# A minibinder against a bacterial EVE domain-containing protein

The target, a bacterial EVE domain-containing protein: MNYWLLKTEPEDYSFADLKQAGMDVWDGVRNRQAQKNIRAMSPGDQAFIYHTGNEKAIVGVAEIVSIPFSDPTDDQFHAVNVRAQHALPRPVTLKEIKEAPQFEKWALVRQPRLSVMPVSAKHWQQVIELSKE

The starting minibinder, 76 residues long: MPRFSDLATMSDEEARRYLREFYARPDWKEVIRGMGIEELRLGAEFLGEYLERVPSPSFRAILKSALRVLAEKLAQ

A model of the two together, with the target as the first chain:
């Protein structure tokens, strides 16, 4: 089982929208590195949902529930289906993550334009613990 | 390039192609903001019907933007 982070602009599609749908396609990913990450996903993997824009925070957890398949918006790219699991007890902001030295080398800190990225099991647990503070 | 209201006359395949090209524009939100009320209303109506048949959060972002701008213009 692998861990991921998925970025979304909440005015376009929020974690609340995903919770209301229950399960939805994660489509529209175009960046080459983000697409490589999409294609590496497997059913049962978990993902943080990160809100961009003014919020800049991890807000919830979803499950990857399909193998990668052709993106309905452009079949040259891949998508996966995701299922909402739960909100974090509180949002974990990018500011907090940048201030914490344990995350220094994580792509969320290093690559601001990357919208789909891996999360190590250690970083996953650390974010979960932060969300409880 | 077809107008946003021309969605009313497109097959699903034509609409998908149009929406893909529209969404690929880096300025698509500004394009929406420049549309008139009639174009927004008609395009949003048919995009909503399309999305009931072919779900897509990415294309739904276009619909949400169009409806937001339409509401703002009607309130003026």
């Amino acid at each position: 089982m692998n861990y991921w982070l998925l970025k979304t602009e909440p005015e376009d599609y929020s974690f609340a929208d995903l919770k209301q749908a229950g399960m939805d396609v994660w489509d529209g990913v175009r960046n080459r590195q983000a697409q490589k990450n999409i294609r590496a996903m497997s059913p049962g993997d978990q993902a943080f949902i990160y809100h961009t824009g003014n919020e800049k925070a991890i807000v919830g957890v979803a499950e990857i529930v399909s193998i990668p398949f052709s993106d309905p918006t452009d079949d040259q790219f891949h998508a996966v289906n995701v299922r909402a699991q739960h909100a974090l007890p509180r949002p974990v902001t990018l500011k907090e993550i940048k201030e914490a030295p344990q995350f220094e080398k994580w792509a969320l800190v290093r690559q601001p334009r990357l919208s789909v990225m891996p999360v190590s099991a250690k970083h996953w647990q650390q974010v979960i613990e932060l969300s409880k503070e | 390039m077809p107008r946003f209201s021309d969605l009313a006359t497109m097959s699903d395949e034509e609409a998908r192609r149009y929406l893909r090209e529209f969404y690929a524009r880096p300025d698509w939100k500004e394009v929406i903001r420049g549309m008139g009320i009639e174009e927004l209303r008609l395009g949003a109506e048919f995009l909503g019907e399309y999305l009931e048949r072919v779900p897509s959060p990415s294309f739904r972002a276009i619909l949400k933007s169009a409806l937001r701008v339409l509401a703002e213009k009607l309130a003026q």

The site on the target is rich in acidic residues. It spans the P10–S14 loop, helical D17 and A21, the D24–W26 strand, a loop carrying D27, G28 and R30, and the D71–D75 loop. The starting binder meets it with helix 5 and the loop just before it, along with R20 in helix 2 and K29 in helix 3.

Nothing here is measured: the structures and the binding outcomes are all computed predictions. Each mutant is made from, and compared with, the best design so far, called the template.

## Helix 4 and the face toward the target's strand

Following E39V, how does the binder compare with the template? It is predicted to bind worse. The binder's E39, in helix 4, has no lasting contact with the target, and the mutant cannot be placed reliably, so contacts do not explain the loss.

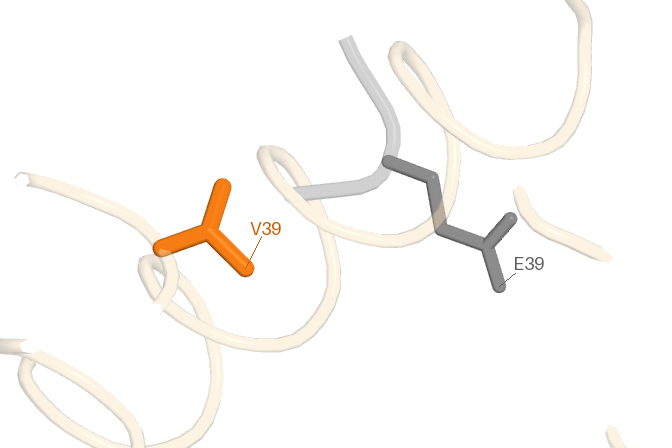
E39V, overlaid on the template's pose, with the old side chain gray and the new one orange; target residues, blue in close-ups, are too distant to appear. Each close-up shows one of several predicted models, with close polar atoms joined by dashes; the text follows the consensus of the predictions, so the two can differ.

What do R16L and P57K together do to binding? They greatly improve it in the prediction, and this mutant becomes the template. Binder position 16 only grazes the target before and after. P57, at the start of helix 5, rests against target Y13, D24 and V25. K57 lies along Y13 and W26, hydrogen-bonds through its backbone to the V25 backbone and to D27, and reaches D27's backbone with its side chain. Binder R20 also shifts from target D74 to P72 and T73.

Proline lacks the backbone NH that other residues can donate, so replacing it plausibly allows the new backbone bonding, though neither swap is tested alone here.

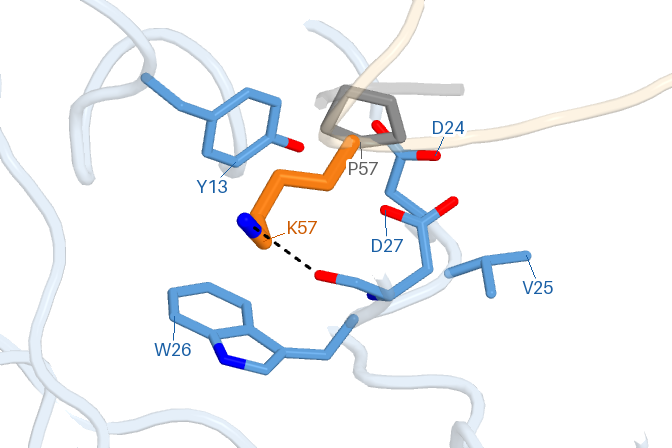
P57K beside target Y13, D24, V25, W26 and D27.

Is there any binding benefit from F59K with R60Q? None; the pair is a large predicted liability. In helix 5, K59 trades phenylalanine's contact with target T73 for a salt bridge to D27, while Q60 stays against Y13 but loses arginine's bridge to D24. The new charge pair apparently cannot repay what is given up.

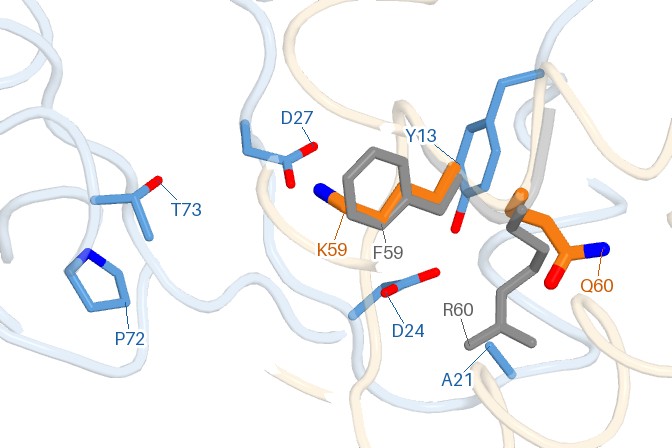
F59K and R60Q among target Y13, A21, D24, D27, P72 and T73.

Is binding impaired by R20Y with S58K? Yes, severely, according to the prediction. In the template, R20 hydrogen-bonds to the backbone of target P72, and S58 to both the side chain and backbone of target D27. Disturbing either could be costly, but the mutant's placement is too uncertain to read new contacts.

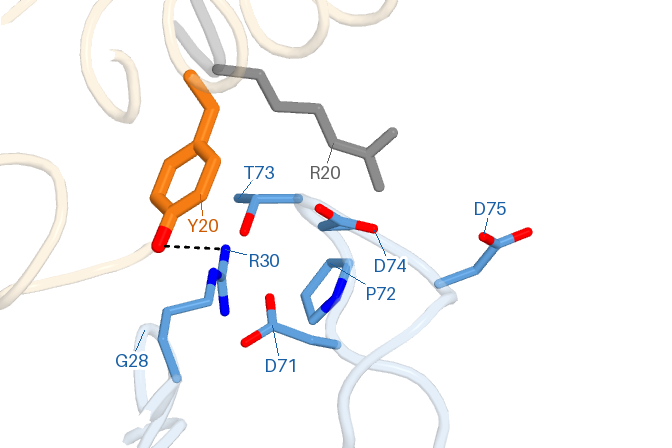
R20Y with target G28, R30 and D71–D75.

True or false: the F46R mutant and the template bind about equally? False; the mutant is predicted to bind better, and it becomes the template. Neither residue at this helix 4 position keeps a contact with the target, although binder P55 now settles against target D24. Extra positive charge may suit the acidic site, but no direct contact accounts for the gain.

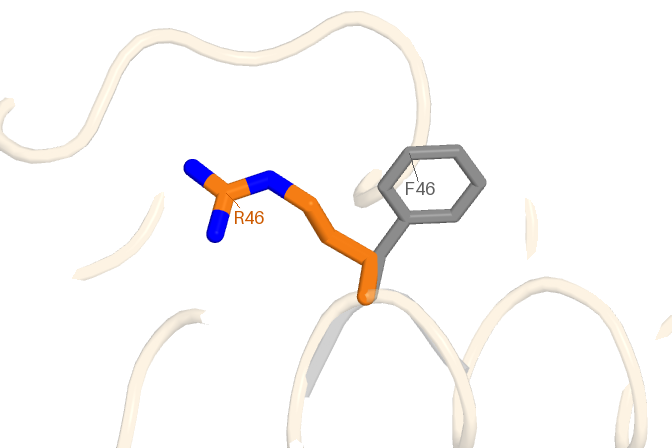
F46R, with no target residue near enough to draw.

## Helix 5, its entry loop and the supporting helices

After S56A, where does the binder stand against the template? Its predicted binding is far worse. Alanine keeps this loop residue's backbone hydrogen bond to target D24 and touches P72, but has no hydroxyl to offer D27. Binder S58 also loses its bond to the D27 backbone, suggesting that S56 helps organise its neighbours.

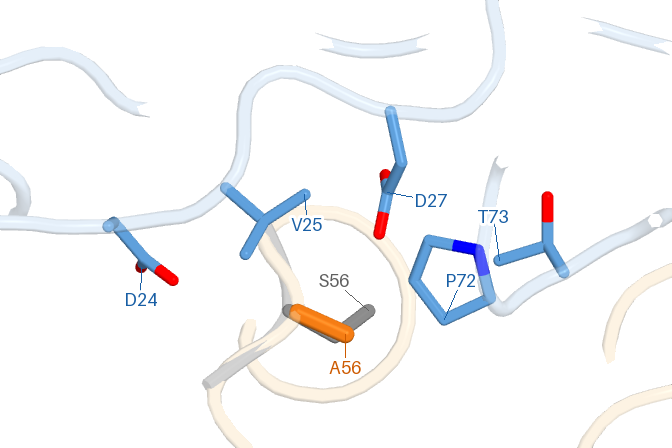
S56A near target D24, V25, D27, P72 and T73.

How would you describe the effect of F59L? Predicted binding is impaired. Leucine still meets target T73, as phenylalanine does, but binder Y23 loses its own contact with T73. The broad aromatic ring may support this patch better than a smaller aliphatic group.

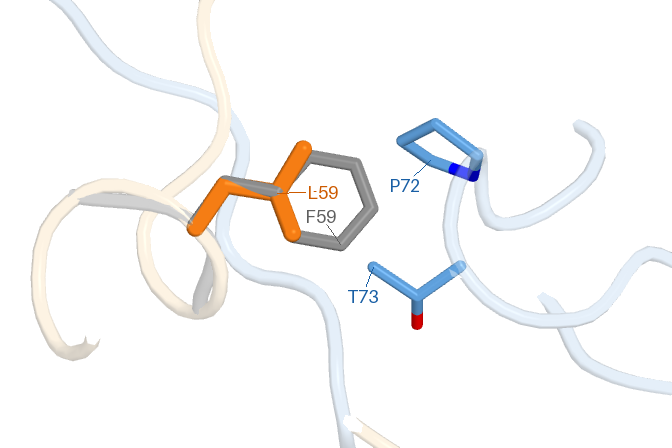
F59L opposite target P72 and T73.

Does K64E bring any benefit? No, it carries a heavy computed penalty. The binder's K64 hydrogen-bonds to the backbone of target P10, lies against E11 and D17, and forms a salt bridge with D17. No dependable pose emerges for the mutant, but glutamate would probably be repelled by these acids.

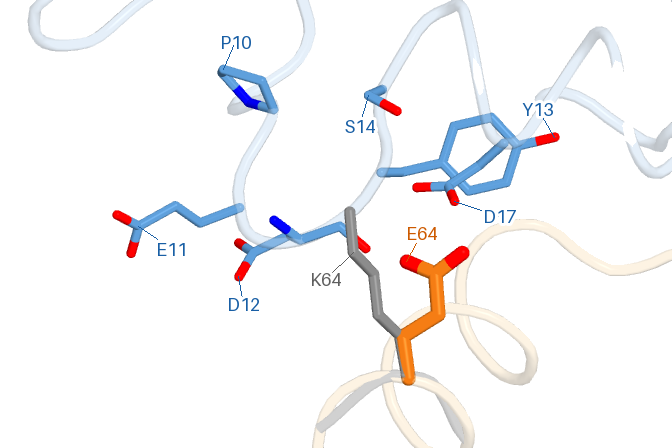
K64E, overlaid on the template's pose, with target P10–S14 and D17.

Does binding suffer from S56R with K57M? Yes, the predicted loss is large. R56 leans on target D27 without serine's hydrogen bond. M57 keeps the backbone bonds and the contacts with target Y13 and W26, but its side chain cannot donate to the D27 backbone. Binder S58 loses its bond to that backbone too, and binder Y23 and F59 leave target T73. Either swap could contribute.

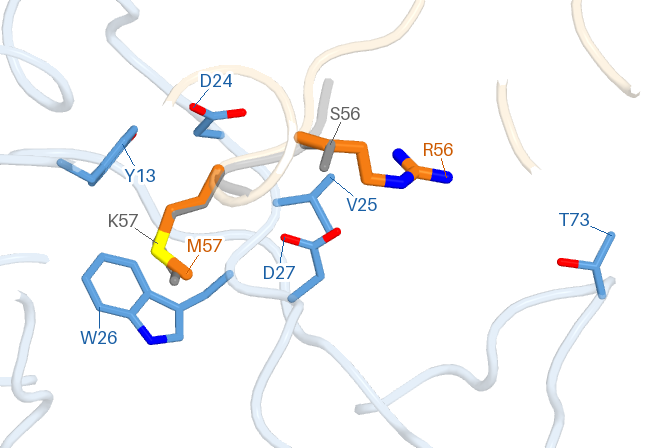
S56R and K57M with target Y13, D24–D27 and T73.

Is it true that a mutant with Y18F and E49R binds about as well as the template? True, the two are predicted to be about equal, and the template stays. Neither binder position, in helices 2 and 4 respectively, holds a target contact before or after. Added positive charge is evidently no guarantee of a gain.

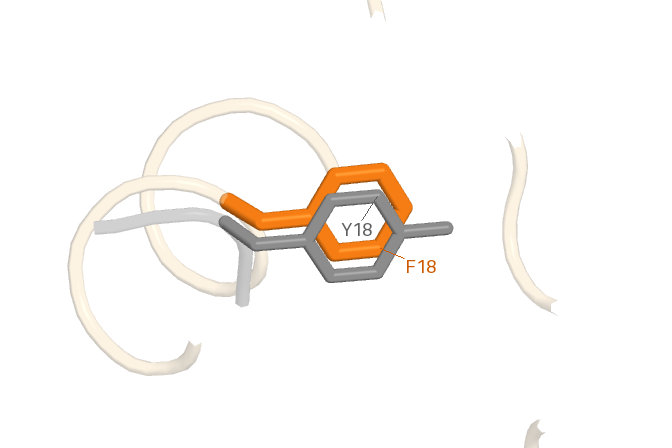
Y18F, with no target residue within drawing distance.

With L16R and S56Y, how does the binder compare? It is expected to bind worse. Binder position 16 only brushes target P72 either way. Y56 rests on target V25 and P72 but gives up the hydrogen bonds to D24 and D27. Binder P55 gains a backbone bond with target V25, while binder R20 and S58 lose bonds to the target backbone. The ring seems to rearrange the interface at a net cost, though its effect is not isolated.

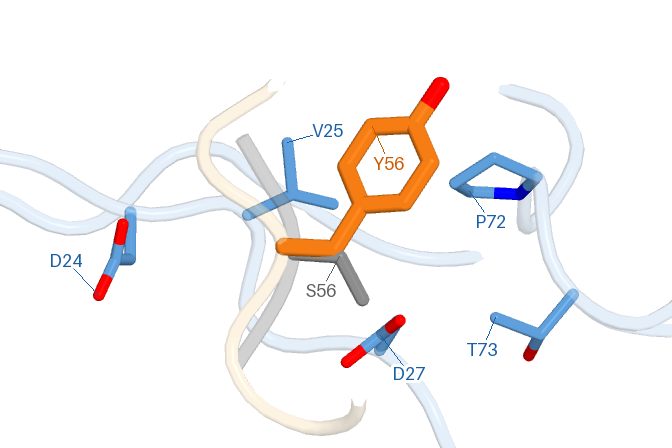
S56Y beside target D24, V25, D27, P72 and T73.

## The target's D27 and T73 loops

What is the binding outcome of S58Y? A large predicted impairment. Tyrosine spreads across target D27, G28, R30 and T73 and keeps its backbone bond to D27, but serine's side-chain hydrogen bonds disappear. Binder Y23 and P55 also lose their contacts. A short, well-placed hydroxyl appears to be worth more here than extra surface.

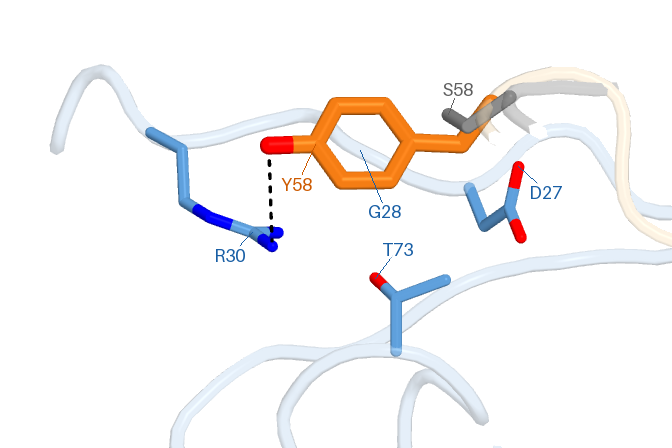
S58Y with target D27, G28, R30 and T73.

Is anything gained by R20N? Nothing; it is a major liability in the prediction. Like arginine, asparagine bonds to the backbone of target P72 and touches T73, so its own contacts do not explain the drop. Elsewhere, binder Y23 leaves T73 and binder S58 loses its bond to the target D27 backbone. Removing a positive charge near an acidic loop may also matter.

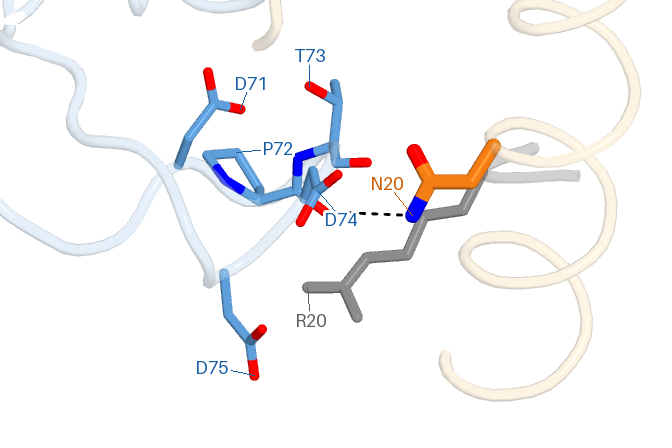
R20N alongside target D71–D75.

## Along helix 5, from the target's strand to D17

Is binding weakened by P55K? Yes, sharply, as computed. Proline in the binder's loop sits against target D24, whereas lysine meets Y13 and forms a salt bridge with D17. Meanwhile binder R60 loses its bridge to D24, and binder K64 its close fit against D17. Proline's rigidity may help hold the loop in a favourable position.

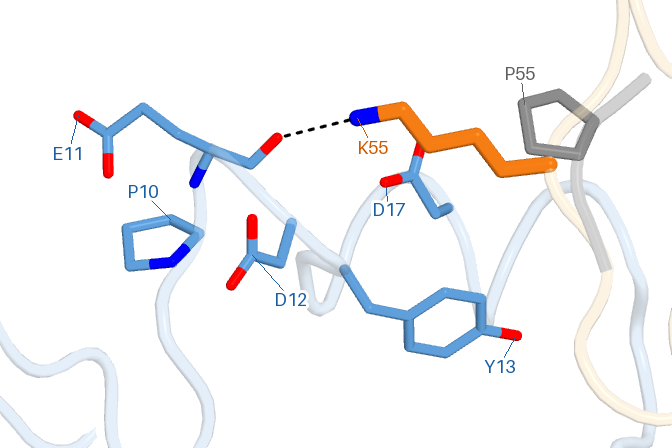
P55K, with the old binder overlaid on the new pose, near target P10–Y13 and D17.

True or false: K57E leaves binding about where it is? False; the mutant is predicted to bind far worse. Glutamate preserves the backbone bonds and still lies along target Y13 and W26. However, it loses lysine's side-chain bond to the target D27 backbone and brings a negative charge close to that aspartate. The chemistry of the tip therefore seems to matter as well.

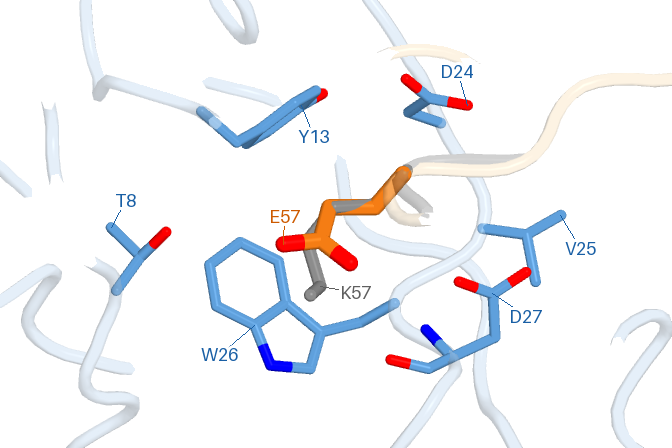
K57E among target T8, Y13 and D24–D27.

What happens to binding with F59V? It declines in the prediction. Valine makes no sustained contact where phenylalanine reaches target T73. Binder Y23 also leaves T73, and binder S58 loses its bond to the target D27 backbone. As with leucine, hydrophobicity alone seems insufficient.

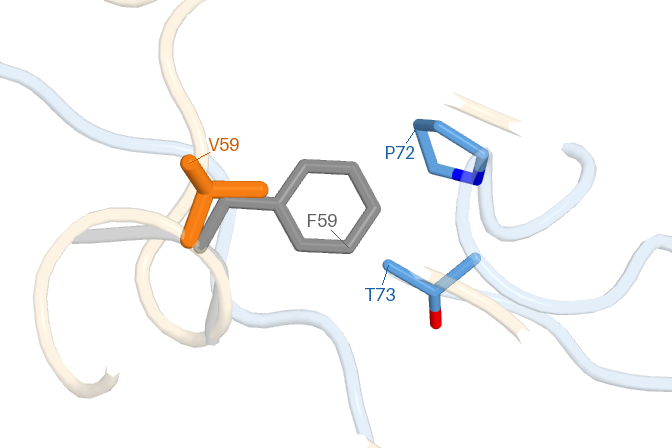
F59V facing target P72 and T73.

Do A61V and K64R offer any advantage? No, together they are a predicted liability. V61 adds target Y13 to alanine's contact with D12. R64 keeps the salt bridge to target D17 but bonds to the backbone of D12 instead of P10. The larger side chains may fit less well, though their effects cannot be separated.

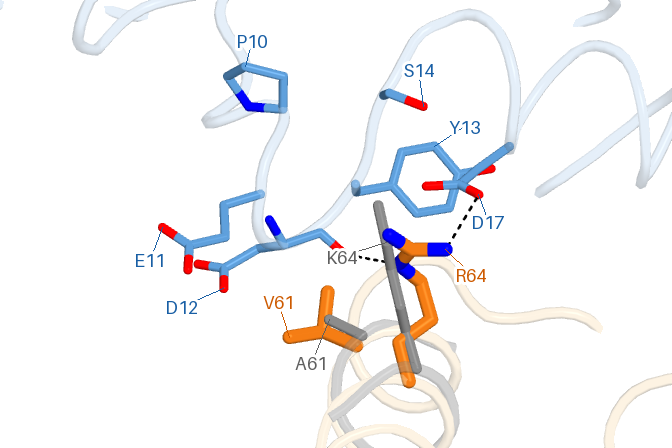
A61V and K64R with target P10–S14 and D17.

Do P55E and K57R impair binding? Yes, modelled binding is weaker. R57 reproduces lysine's contacts, while E55 replaces proline's contact with target D24 by a negative charge close to that acid. Repulsion is the more visible explanation, but a cost from arginine cannot be excluded.

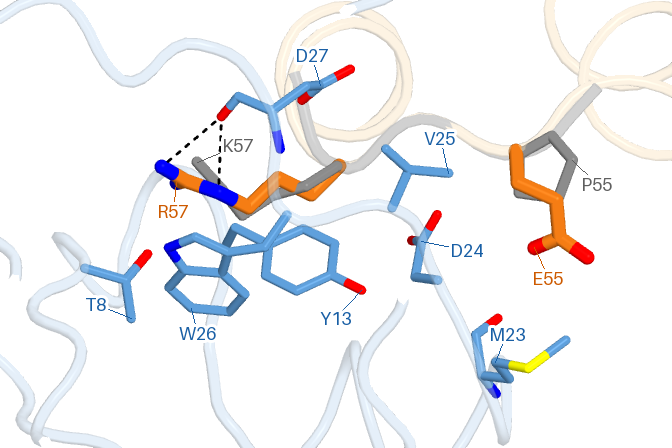
P55E and K57R near target T8, Y13 and M23–D27.

Would you accept that a mutant with K57Y and S58R matches the template? The prediction says otherwise: it binds far worse. Y57 gains a hydrogen bond to target T8 but loses lysine's bond to the D27 backbone. R58 extends over target D27, G28 and T73 without serine's side-chain bond to the D27 carboxylate. Binder Y23 and P55 lose their contacts too, suggesting that the added bulk unsettles the fit.

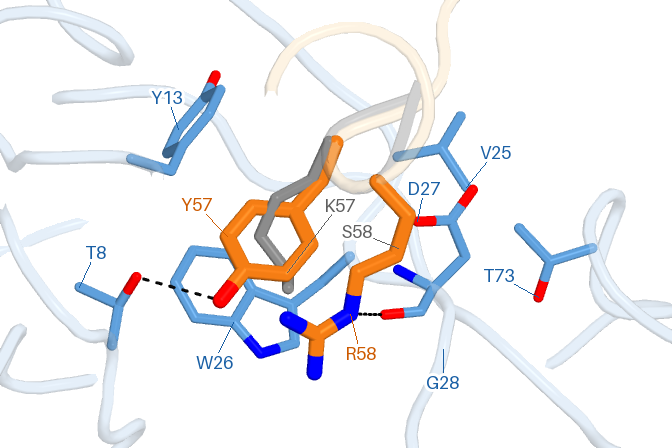
K57Y and S58R with target T8, Y13, V25–G28 and T73.

## The whole interface

The best design carries R16L, F46R and P57K, and is predicted to bind far better than the starting binder.

Its sequence: MPRFSDLATMSDEEALRYLREFYARPDWKEVIRGMGIEELRLGAERLGEYLERVPSKSFRAILKSALRVLAEKLAQ

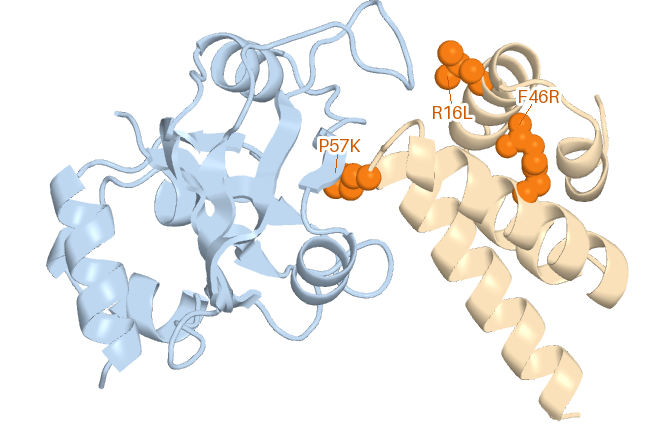
The final complex, with the target pale blue, the binder pale orange and the side chains changed from the start shown as orange spheres.

So what does this target want from a binder? The predictions favor a precise hydrogen-bond network where the binder's loop enters helix 5. That means small serines at 56 and 58 to engage target D27, with lysine at 57 between them. This lysine offers a free backbone NH, a long chain to lay against target Y13 and W26, and a positive tip that donates a hydrogen bond.

Around that centre, they favor proline at binder position 55 and the aromatic F59, which joins binder Y23 against target T73. They also favor positive binder residues in particular places: R20 by the target's P72 loop, K64 at target D17 and, on less direct evidence, R60 at target D24. R46 helps in the prediction without a steady contact, while the contribution of L16 remains unresolved.

The predictions argue against acids at binder positions 55, 57 and 64, bulky replacements for the two serines, and smaller aliphatic residues at 59. In these models, a new salt bridge or a broader contact does not make up for disturbing the bonds already in place.